# Reshaping a nanobody around a loop tyrosine

A tyrosine in a loop of the target lies against a cluster of nanobody residues, with helices completing the site nearby. The target is a Tfx C-terminal domain-containing DNA binding protein from Halobacteria. All structures and outcomes here come from computational models, and none has been checked in the laboratory.

Target sequence: MSRANVSSVEASARDNVERAKETVAFAEALSAPVRVEIPAGTDLYDAPQRVYDACDEAGVKVSQTAPDLMKTIGERAGDAVYGREVRERLLVTVAADGRIRVR

Starting nanobody: QVQLVQSGGGLVQAGGSLRLSCAASVRLSDIFNMGWYRQAPGKQRELVADINFKDRPEYADSGKGRFTISRDNAKNTVYLQMNRLKPEDTAVYYCHALYFESPSSEAWGQGTQVTVSS

Computed backbone of the complex, before any changes:
């Protein structure tokens, strides 16, 4: 394989990687997570219903039980949750694959 | 079903001390918050102190500075050290745990009488 042929192959591979990155970024933007606001003052026991309602409207399946969701939200909320009380507004996001984040 | 077994309590003179204990039937890492409420005759049950899964305590004003809550994960037990007791602290003290298992999310201990004489 000549030196010129190797250089051309590397340029093509570099272009393919860049196009793949652009495709992945576009696909991720189209797959935006479900966003659920949980207001300050909310009883933690009521938080799962907010998640289920938002996910049902978006067609996103949530397999976690209400106790599992309370645990996840309460544990990941940092200082925003103490006991059963949501003391500061939370943003819960649910990805298409069901992964949950709390900010 | 989480079960909570209380120990401690009793009769003490004003200025004295007592330590309440509450043992859980599960690991404390599975309990989100745990602590004590109290109820005096003719009054509503009120929070005294609790501690969350991160070992952060909170205290009601009535016991702040006199009471200390702590955890012993190896023994699945939470303690309430009550110092400089006053007659106003006379009540039945109930251990409480918040946990996340179906079908129940809360458990209460059987209650123990604390009586502070003047």
């Amino acid at each position: 394989m000549s030196r010129a042929n190797v250089s051309s192959v590397e340029a093509s591979a570099r272009d393919n990687v860049e196009r793949a990155k652009e495709t992945v970024a576009f696909a991720e933007a189209l797959s935006a997570p479900v966003r659920v606001e949980i207001p300050a003052g909310t009883d933690l026991y009521d938080a799962p219903q907010r998640v289920y309602d938002a996910c049902d409207e978006a067609g996103v399946k949530v397999s976690q039980t209400a106790p599992d969701l309370m645990k996840t939200i309460g544990e990941r909320a940092g200082d925003a949750v103490y006991g059963r009380e949501v003391r500061e507004r939370l943003l819960v996001t649910v990805a298409a694959d069901g992964r949950i984040r709390v900010r | 079903q989480v079960q909570l077994v209380q120990s401690g309590g009793g009769l003490v003179q004003a200025g004295g001390s007592l330590r309440l204990s509450c043992a859980a039937s599960v690991r404390l890492s599975d309990i989100f918050n745990m602590g004590w409420y109290r109820q005096a005759p003719g009054k509503q049950r009120e929070l005294v102190a609790d501690i969350n899964f991160k070992d952060r305590p909170e205290y009601a004003d009535s016991g702040k500075g006199r009471f200390t809550i702590s955890r012993d994960n190896a023994k699945n037990t939470v303690y309430l050290q009550m110092n400089r007791l006053k007659p106003e602290d006379t009540a039945v003290y109930y251990c409480h745990a918040l946990y996340f298992e179906s079908p129940s999310s809360e458990a209460w201990g059987q209650g123990t009488q604390v009586t502070v004489s003047s």

Numbering runs sequentially along each chain, without an antibody scheme. Each step changes the template, the best nanobody so far, and is compared with it.

## Step 1: N33Q

Problem. Binder Asn33, in CDR1, rests against target Gly83 and hydrogen-bonds to its backbone. What does a longer amide do?

Solution. N33Q is predicted to weaken binding greatly, and no reliable pose emerges. The extra methylene may not fit these surroundings.

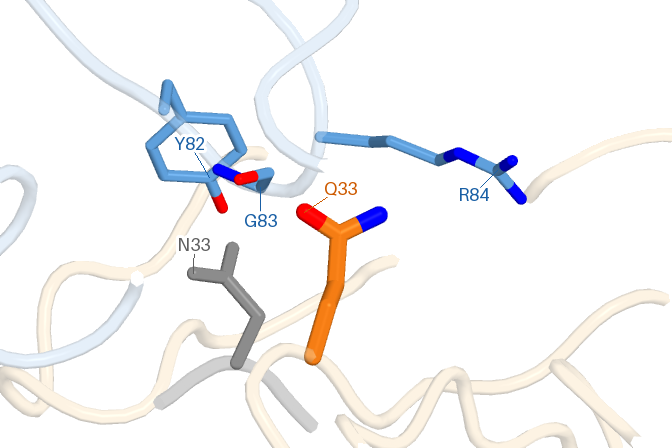
N33Q beside target Tyr82, Gly83 and Arg84, with the old side chain gray, the new one orange and target residues blue. The close-ups each come from a single predicted structure, whose polar contacts are dashed; the description keeps to bonds found in a majority of the models.

## Step 2: F100V

Problem. In CDR3, Phe100 covers the target's helical residues Leu44, Pro67, Met70 and Lys71. How does valine compare?

Solution. It ranks far worse, with no dependable pose. Valine is hydrophobic but probably too small to span this patch.

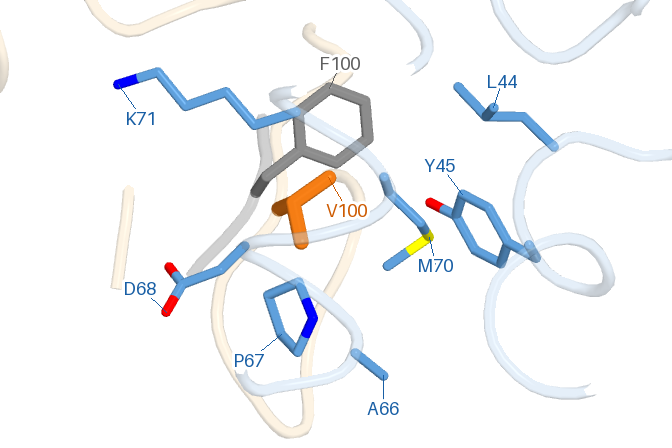
F100V overlaid on the template's pose, near target Leu44, Pro67, Met70 and Lys71.

## Step 3: N33A and S105A

Problem. Asn33 bonds to target Gly83, while Ser105 in CDR3 touches target Tyr45. What if both become alanine?

Solution. The pair is predicted to be strongly deleterious, leaving the placement uncertain. Losing the Asn33 hydrogen bond may matter, but neither change is isolated.

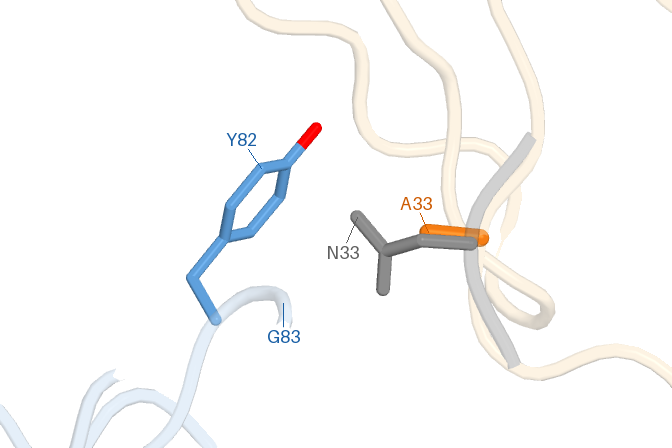
N33A overlaid on the template's pose, near target Tyr82 and Gly83.

## Step 4: E58A and S105A

Problem. Glu58, in CDR2, forms a salt bridge with target Arg87, and both packs against target Tyr82 and makes a backbone hydrogen bond with it. Ser105 touches target Tyr45. How do alanines fare here?

Solution. The variant ranks worse and lacks a trustworthy pose. Alanine cannot form the salt bridge, but S105A could equally be responsible.

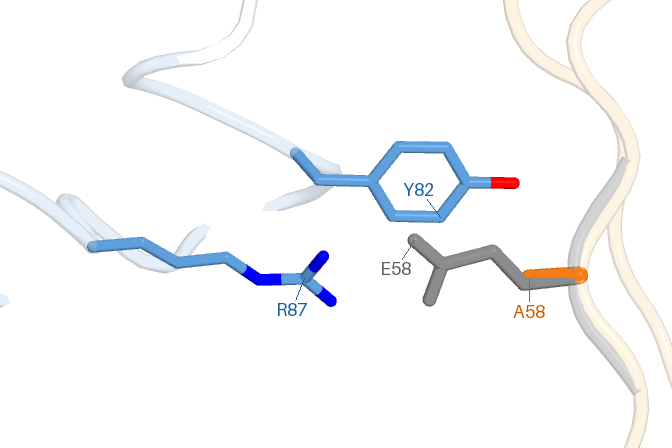
E58A overlaid on the template's pose, near target Tyr82 and Arg87.

## Step 5: F32L and N33Q

Problem. In CDR1, Phe32 lies against target Gly74, Glu75, Val81 and Gly83, and Asn33 bonds to Gly83. What happens with leucine and glutamine together?

Solution. The modelled interface improves greatly, and this becomes the template. Leu32 faces target Leu44, Tyr45, Gly83 and Arg84. Gln33 keeps the Gly83 bond and also packs against and hydrogen-bonds to Tyr82.

Binder Ser29, Phe53 and Lys54 gain contacts with target Lys71, Gly74 and Glu75, respectively. The binder's Glu106 loses its salt bridge to Arg84, Leu98 leaves Gly83, and Phe100 leaves Leu44.

Since N33Q alone ranks far worse, the smaller leucine may let the loop settle so that glutamine fits. F32L is not tested alone.

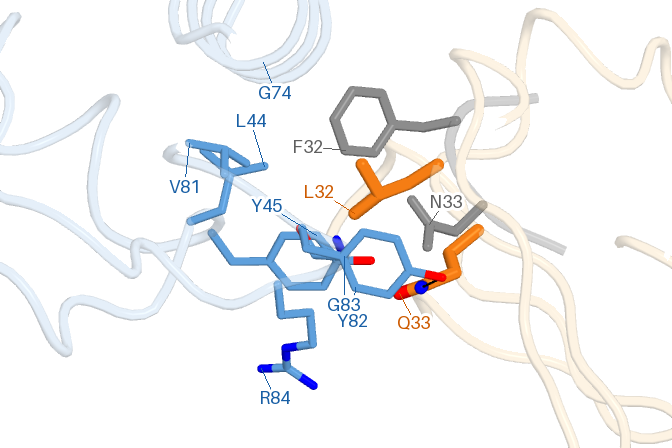
F32L and N33Q among target Leu44, Tyr45, Gly74, Tyr82, Gly83 and Arg84.

## Step 6: S29T

Problem. Ser29, in CDR1, makes a backbone hydrogen bond with target Lys71. What does threonine's added methyl do?

Solution. The change is predicted to be neutral, and the template stays. Thr29 only grazes Lys71, suggesting that the bond contributes little.

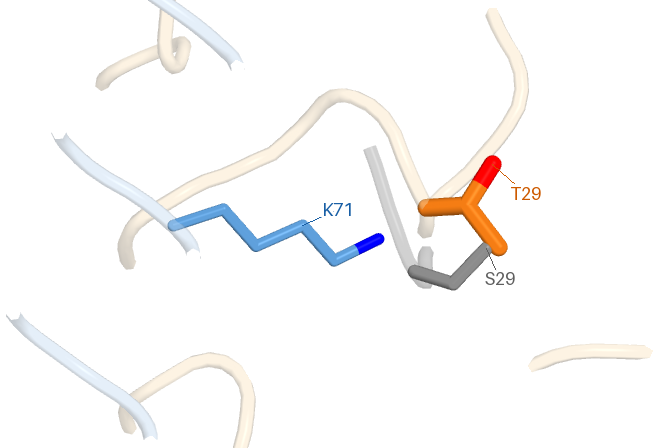
S29T beside target Lys71.

## Step 7: I51Y

Problem. Ile51, in CDR2, only brushes target Tyr82. How does tyrosine fare?

Solution. I51Y ranks far worse, without a settled pose. This position usually points into the nanobody's core, so a bulky ring may distort CDR2.

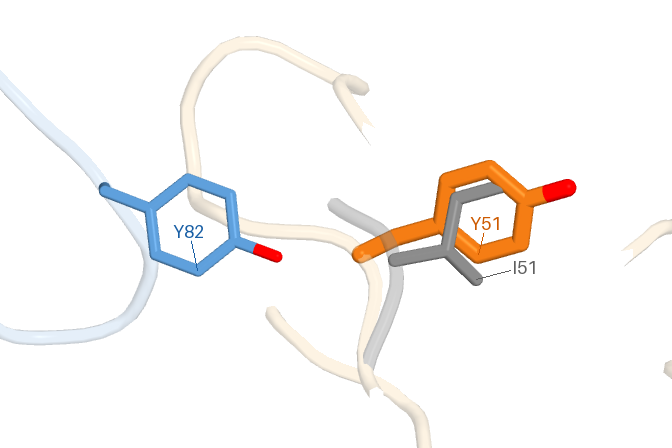
I51Y overlaid on the template's pose, near target Tyr82.

## Step 8: F53L

Problem. Phe53, in CDR2, lies along the target helix at Lys71, Gly74 and Glu75. What follows from leucine?

Solution. The modelled interface deteriorates sharply. Leu53 just skims Glu75, and binder Leu32 loses target Tyr45. Glycine leaves the helix surface open, which probably suits a flat ring.

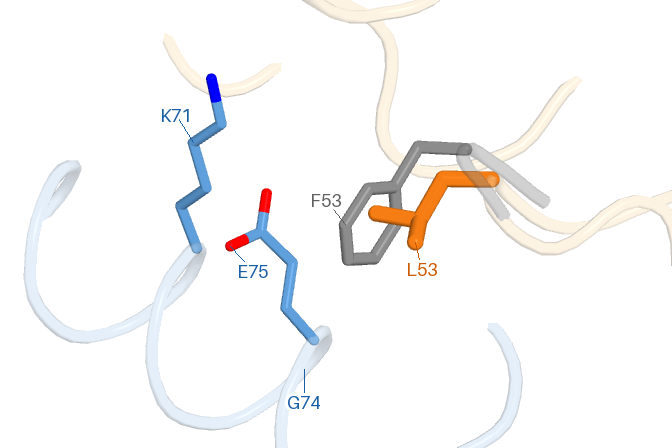
F53L beside target Lys71, Gly74 and Glu75.

## Step 9: F100M

Problem. Phe100 now covers target Pro67, Met70 and Lys71. How does flexible methionine compare?

Solution. F100M is predicted to weaken binding substantially. Met100 retains only Lys71. Taken with valine, this suggests that the patch needs a broad ring as well as hydrophobicity.

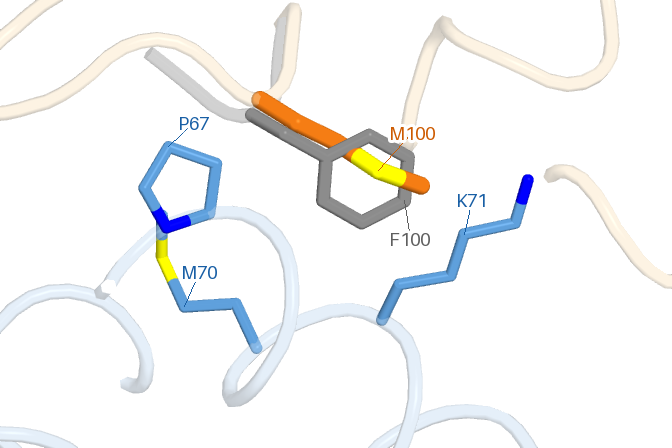
F100M beside target Pro67, Met70 and Lys71.

## Step 10: L98V

Problem. Leu98, in CDR3, leans on target Arg84. What does shortening it to valine do?

Solution. The result ranks far worse, and its pose is unresolved. Valine may lack the reach, or its branch next to the backbone may disturb CDR3.

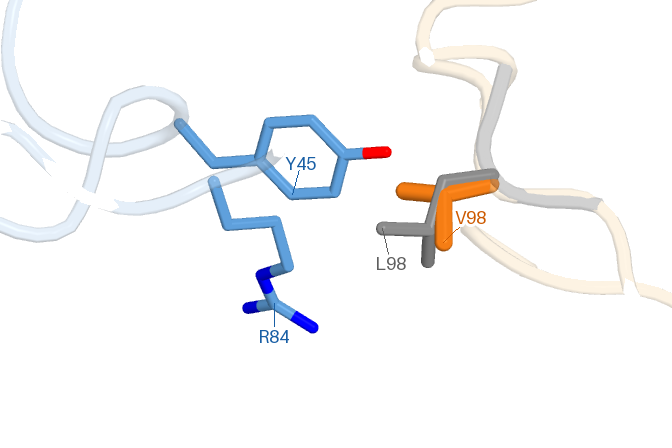
L98V overlaid on the template's pose, near target Tyr45 and Arg84.

## Step 11: L32I and R56N

Problem. Leu32 touches target Leu44, Tyr45, Gly83 and Arg84. Arg56, in CDR2, forms a salt bridge with target Asp79 and contacts Tyr82, but sits near the like-charged Arg87. How do isoleucine and asparagine fare?

Solution. Together they are predicted to be highly deleterious. Ile32 keeps only Tyr45 and Gly83, Asn56 keeps only a backbone hydrogen bond with Tyr82, and binder Gln33 loses its Tyr82 bond. Reduced packing, the missing salt bridge or both could be responsible.

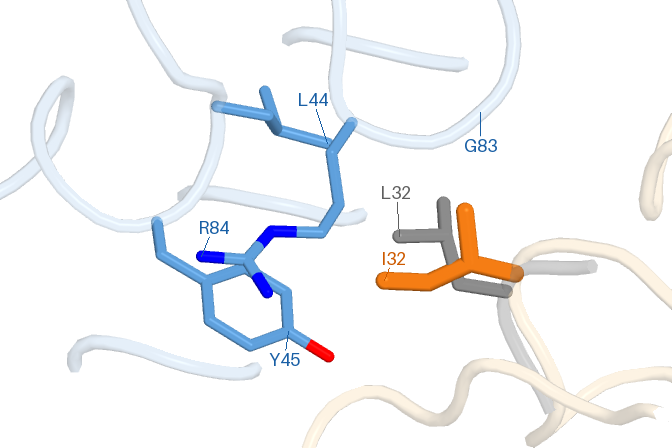
L32I among target Leu44, Tyr45, Gly83 and Arg84.

## Step 12: L32F and E58K

Problem. Leu32 sits between the target's Tyr45 helix and Gly83 loop, and Glu58 pairs with target Arg87. What do phenylalanine and lysine bring?

Solution. The variant ranks far worse, with no convincing pose. It restores the Phe32 and Gln33 combination from step 1, and Lys58 may also repel Arg87.

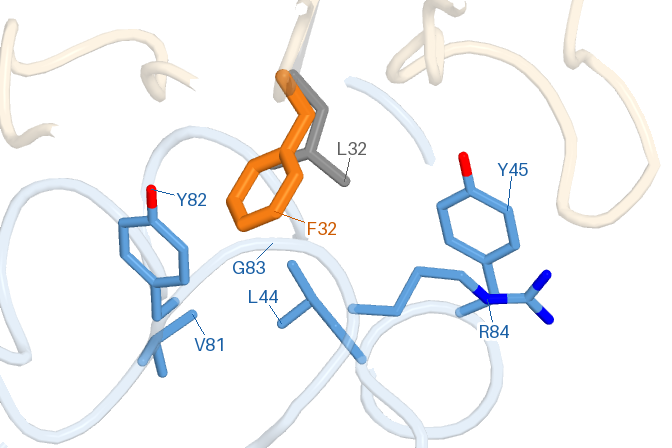
L32F overlaid on the template's pose, near target Leu44, Tyr45, Gly83 and Arg84.

## Step 13: S104D

Problem. Ser104, in CDR3, has no lasting contact with the target. What effect does aspartate have?

Solution. S104D is predicted to be beneficial and joins the template. Asp104 makes no lasting contact either, so the contacts do not explain the gain.

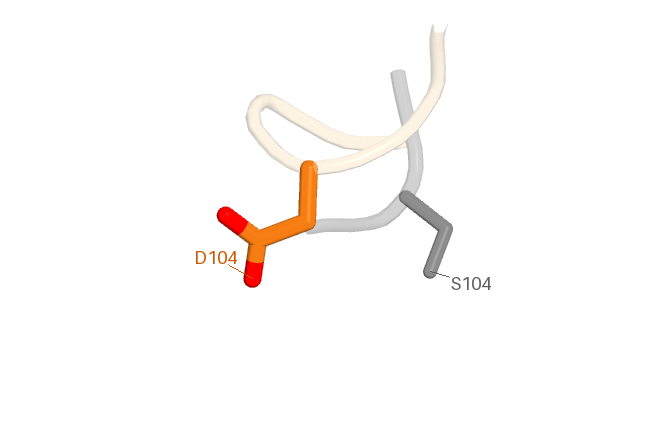
S104D, with no target residue close enough to be drawn.

## Step 14: E58A and L98Q

Problem. Glu58 contacts target Tyr82 and Arg87, while Leu98 rests on target Arg84. What happens with alanine and glutamine?

Solution. The ranking is about the same, so the template stands. Ala58 keeps the Tyr82 contacts without the salt bridge, and Gln98 packs against and hydrogen-bonds to target Tyr45. Binder Leu32, Lys54 and Arg56 shed some contacts.

Gains may offset losses, or the salt bridge may be dispensable. Unlike valine, glutamine preserves leucine's reach.

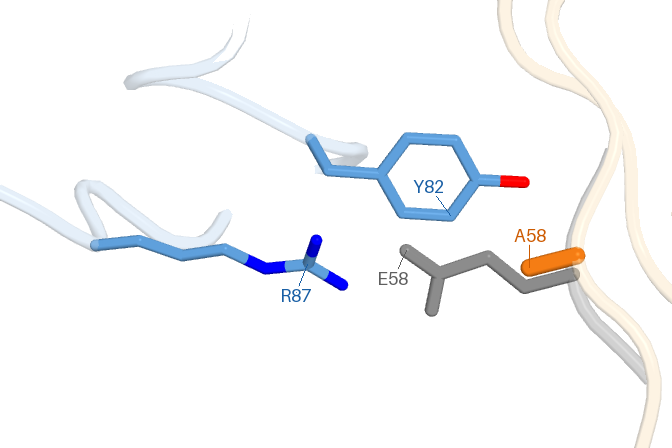
E58A beside target Tyr82 and Arg87.

## Step 15: R56I and P57F

Problem. Arg56 engages target Asp79 and Tyr82, and neighbouring Pro57 grazes Tyr82. How do isoleucine and phenylalanine compare?

Solution. The modelled interface deteriorates. Ile56 only packs against Tyr82, and Phe57 still just grazes it. Binder Gln33 and Lys54 lose their bonds to target Gly83 and Glu75. The lost salt bridge may contribute, as may removing proline's rigidity.

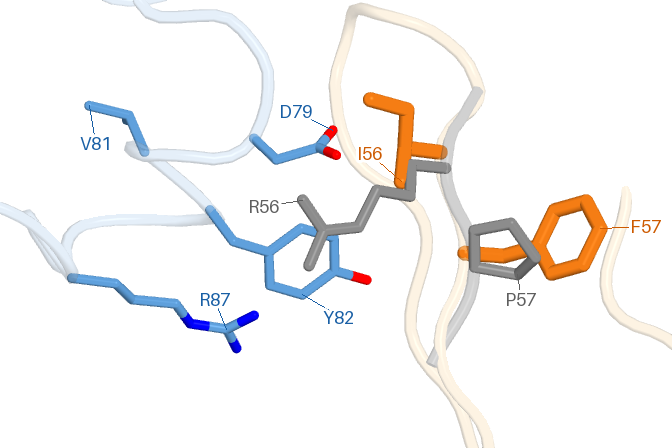
R56I and P57F near target Asp79, Val81, Tyr82 and Arg87.

## Step 16: Q33F and R56E

Problem. Gln33 hydrogen-bonds to target Tyr82 and Gly83, and Arg56 lies between target Asp79 and Arg87. What do phenylalanine and glutamate do?

Solution. They are predicted to weaken binding greatly, leaving no reliable pose. Phenylalanine cannot supply the amide's hydrogen bonds and glutamate may repel Asp79, though their effects cannot be separated.

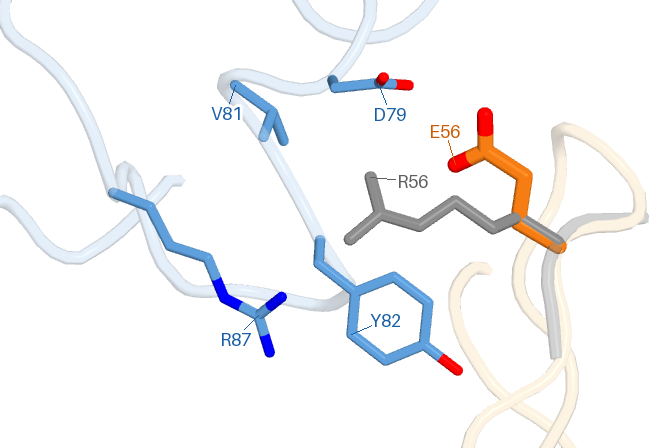
R56E overlaid on the template's pose, near target Asp79, Tyr82 and Arg87.

## Step 17: Y99H

Problem. Tyr99, in CDR3, makes a backbone hydrogen bond with target Tyr45. How does histidine fare?

Solution. Y99H ranks better and is carried forward. His99 keeps that bond, binder Phe53 regains contact with target Lys71, and binder Lys54 loses a bond to target Gly78. The smaller ring may allow a subtle repositioning, but the contacts give no clear reason.

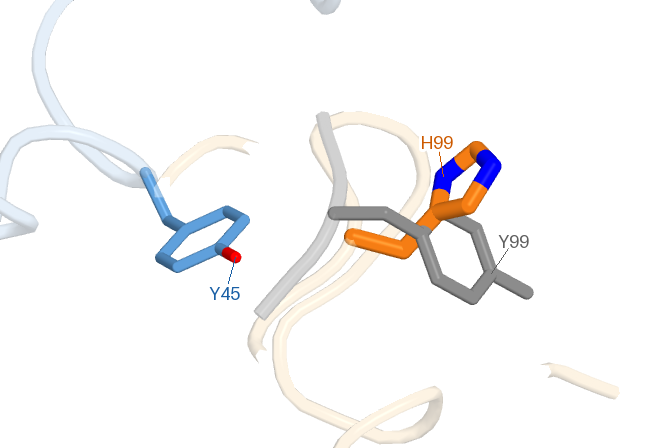
Y99H beside target Tyr45.

## Step 18: S29E

Problem. Ser29 has its backbone hydrogen bond with target Lys71. What does glutamate's charge do?

Solution. The modelled interface is essentially unchanged, and serine stays. Glu29 keeps the bond but forms no salt bridge. As with threonine, the side chain seems to matter little.

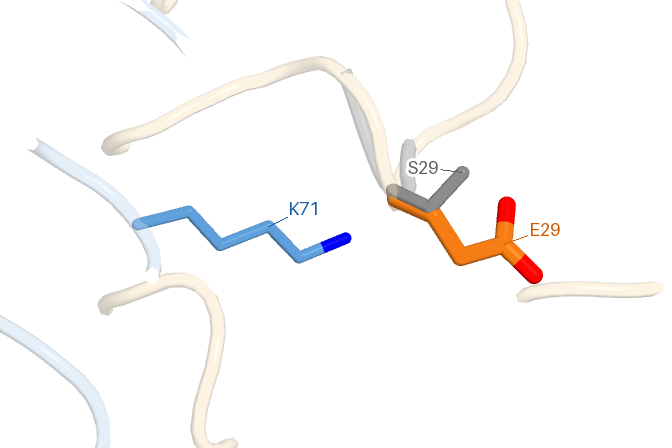
S29E beside target Lys71.

## Step 19: N52L

Problem. Asn52, in CDR2, sits against target Tyr82. How does nonpolar leucine compare?

Solution. N52L is predicted to be deleterious and is not kept. Leu52 touches Tyr82 and Gly83, binder Asp30 gains a salt bridge with target Lys71, and binder Lys54 gains contacts. However, Gln33 loses Tyr82 and Leu32 loses target Leu44. Leucine may crowd out glutamine, costing more than the new contacts repay.

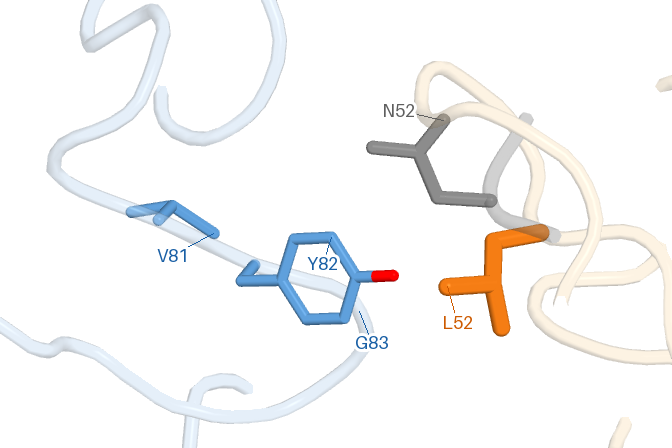
N52L beside target Val81, Tyr82 and Gly83.

## The final design

The best design carries F32L, N33Q, Y99H and S104D. It ranks far better than the start, and its interface is predicted with confidence.

Final nanobody: QVQLVQSGGGLVQAGGSLRLSCAASVRLSDILQMGWYRQAPGKQRELVADINFKDRPEYADSGKGRFTISRDNAKNTVYLQMNRLKPEDTAVYYCHALHFESPDSEAWGQGTQVTVSS

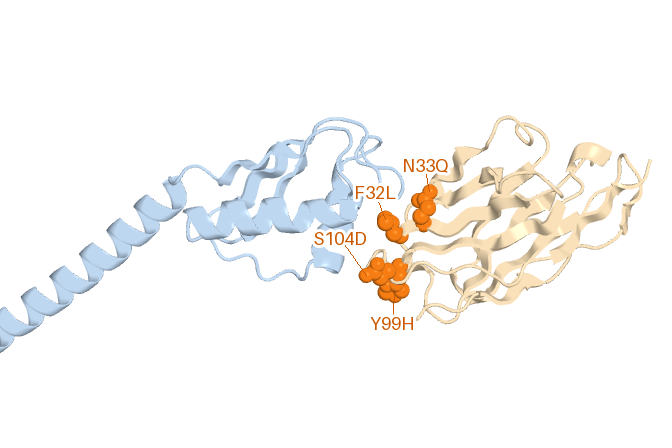
The final complex, with the target pale blue, the binder pale orange and side chains that differ from the start as orange spheres.

## What this target wants

The predictions favor surrounding target Tyr82 with polar binder residues: Gln33, Asp50, Asn52, Arg56 and Glu58. Glutamine at 33 is favored alongside Leu32, which bridges the target's Tyr45 helix and Gly83 loop. Arg56 complements target Asp79, although it is only ever replaced together with another residue. The case for Glu58's salt bridge is weaker.

On the target's helices, the models favor aromatic rings, with binder Phe53 over Gly74 and Phe100 against Met70 and Lys71. Position 98 appears to need leucine's reach, while 29 tolerates substitution. His99 and Asp104 are favored for unclear reasons.

The predictions argue against giving up the rings at binder positions 53 and 100, placing tyrosine at 51, leucine at 52 or valine at 98, and pairing Gln33 with Phe32.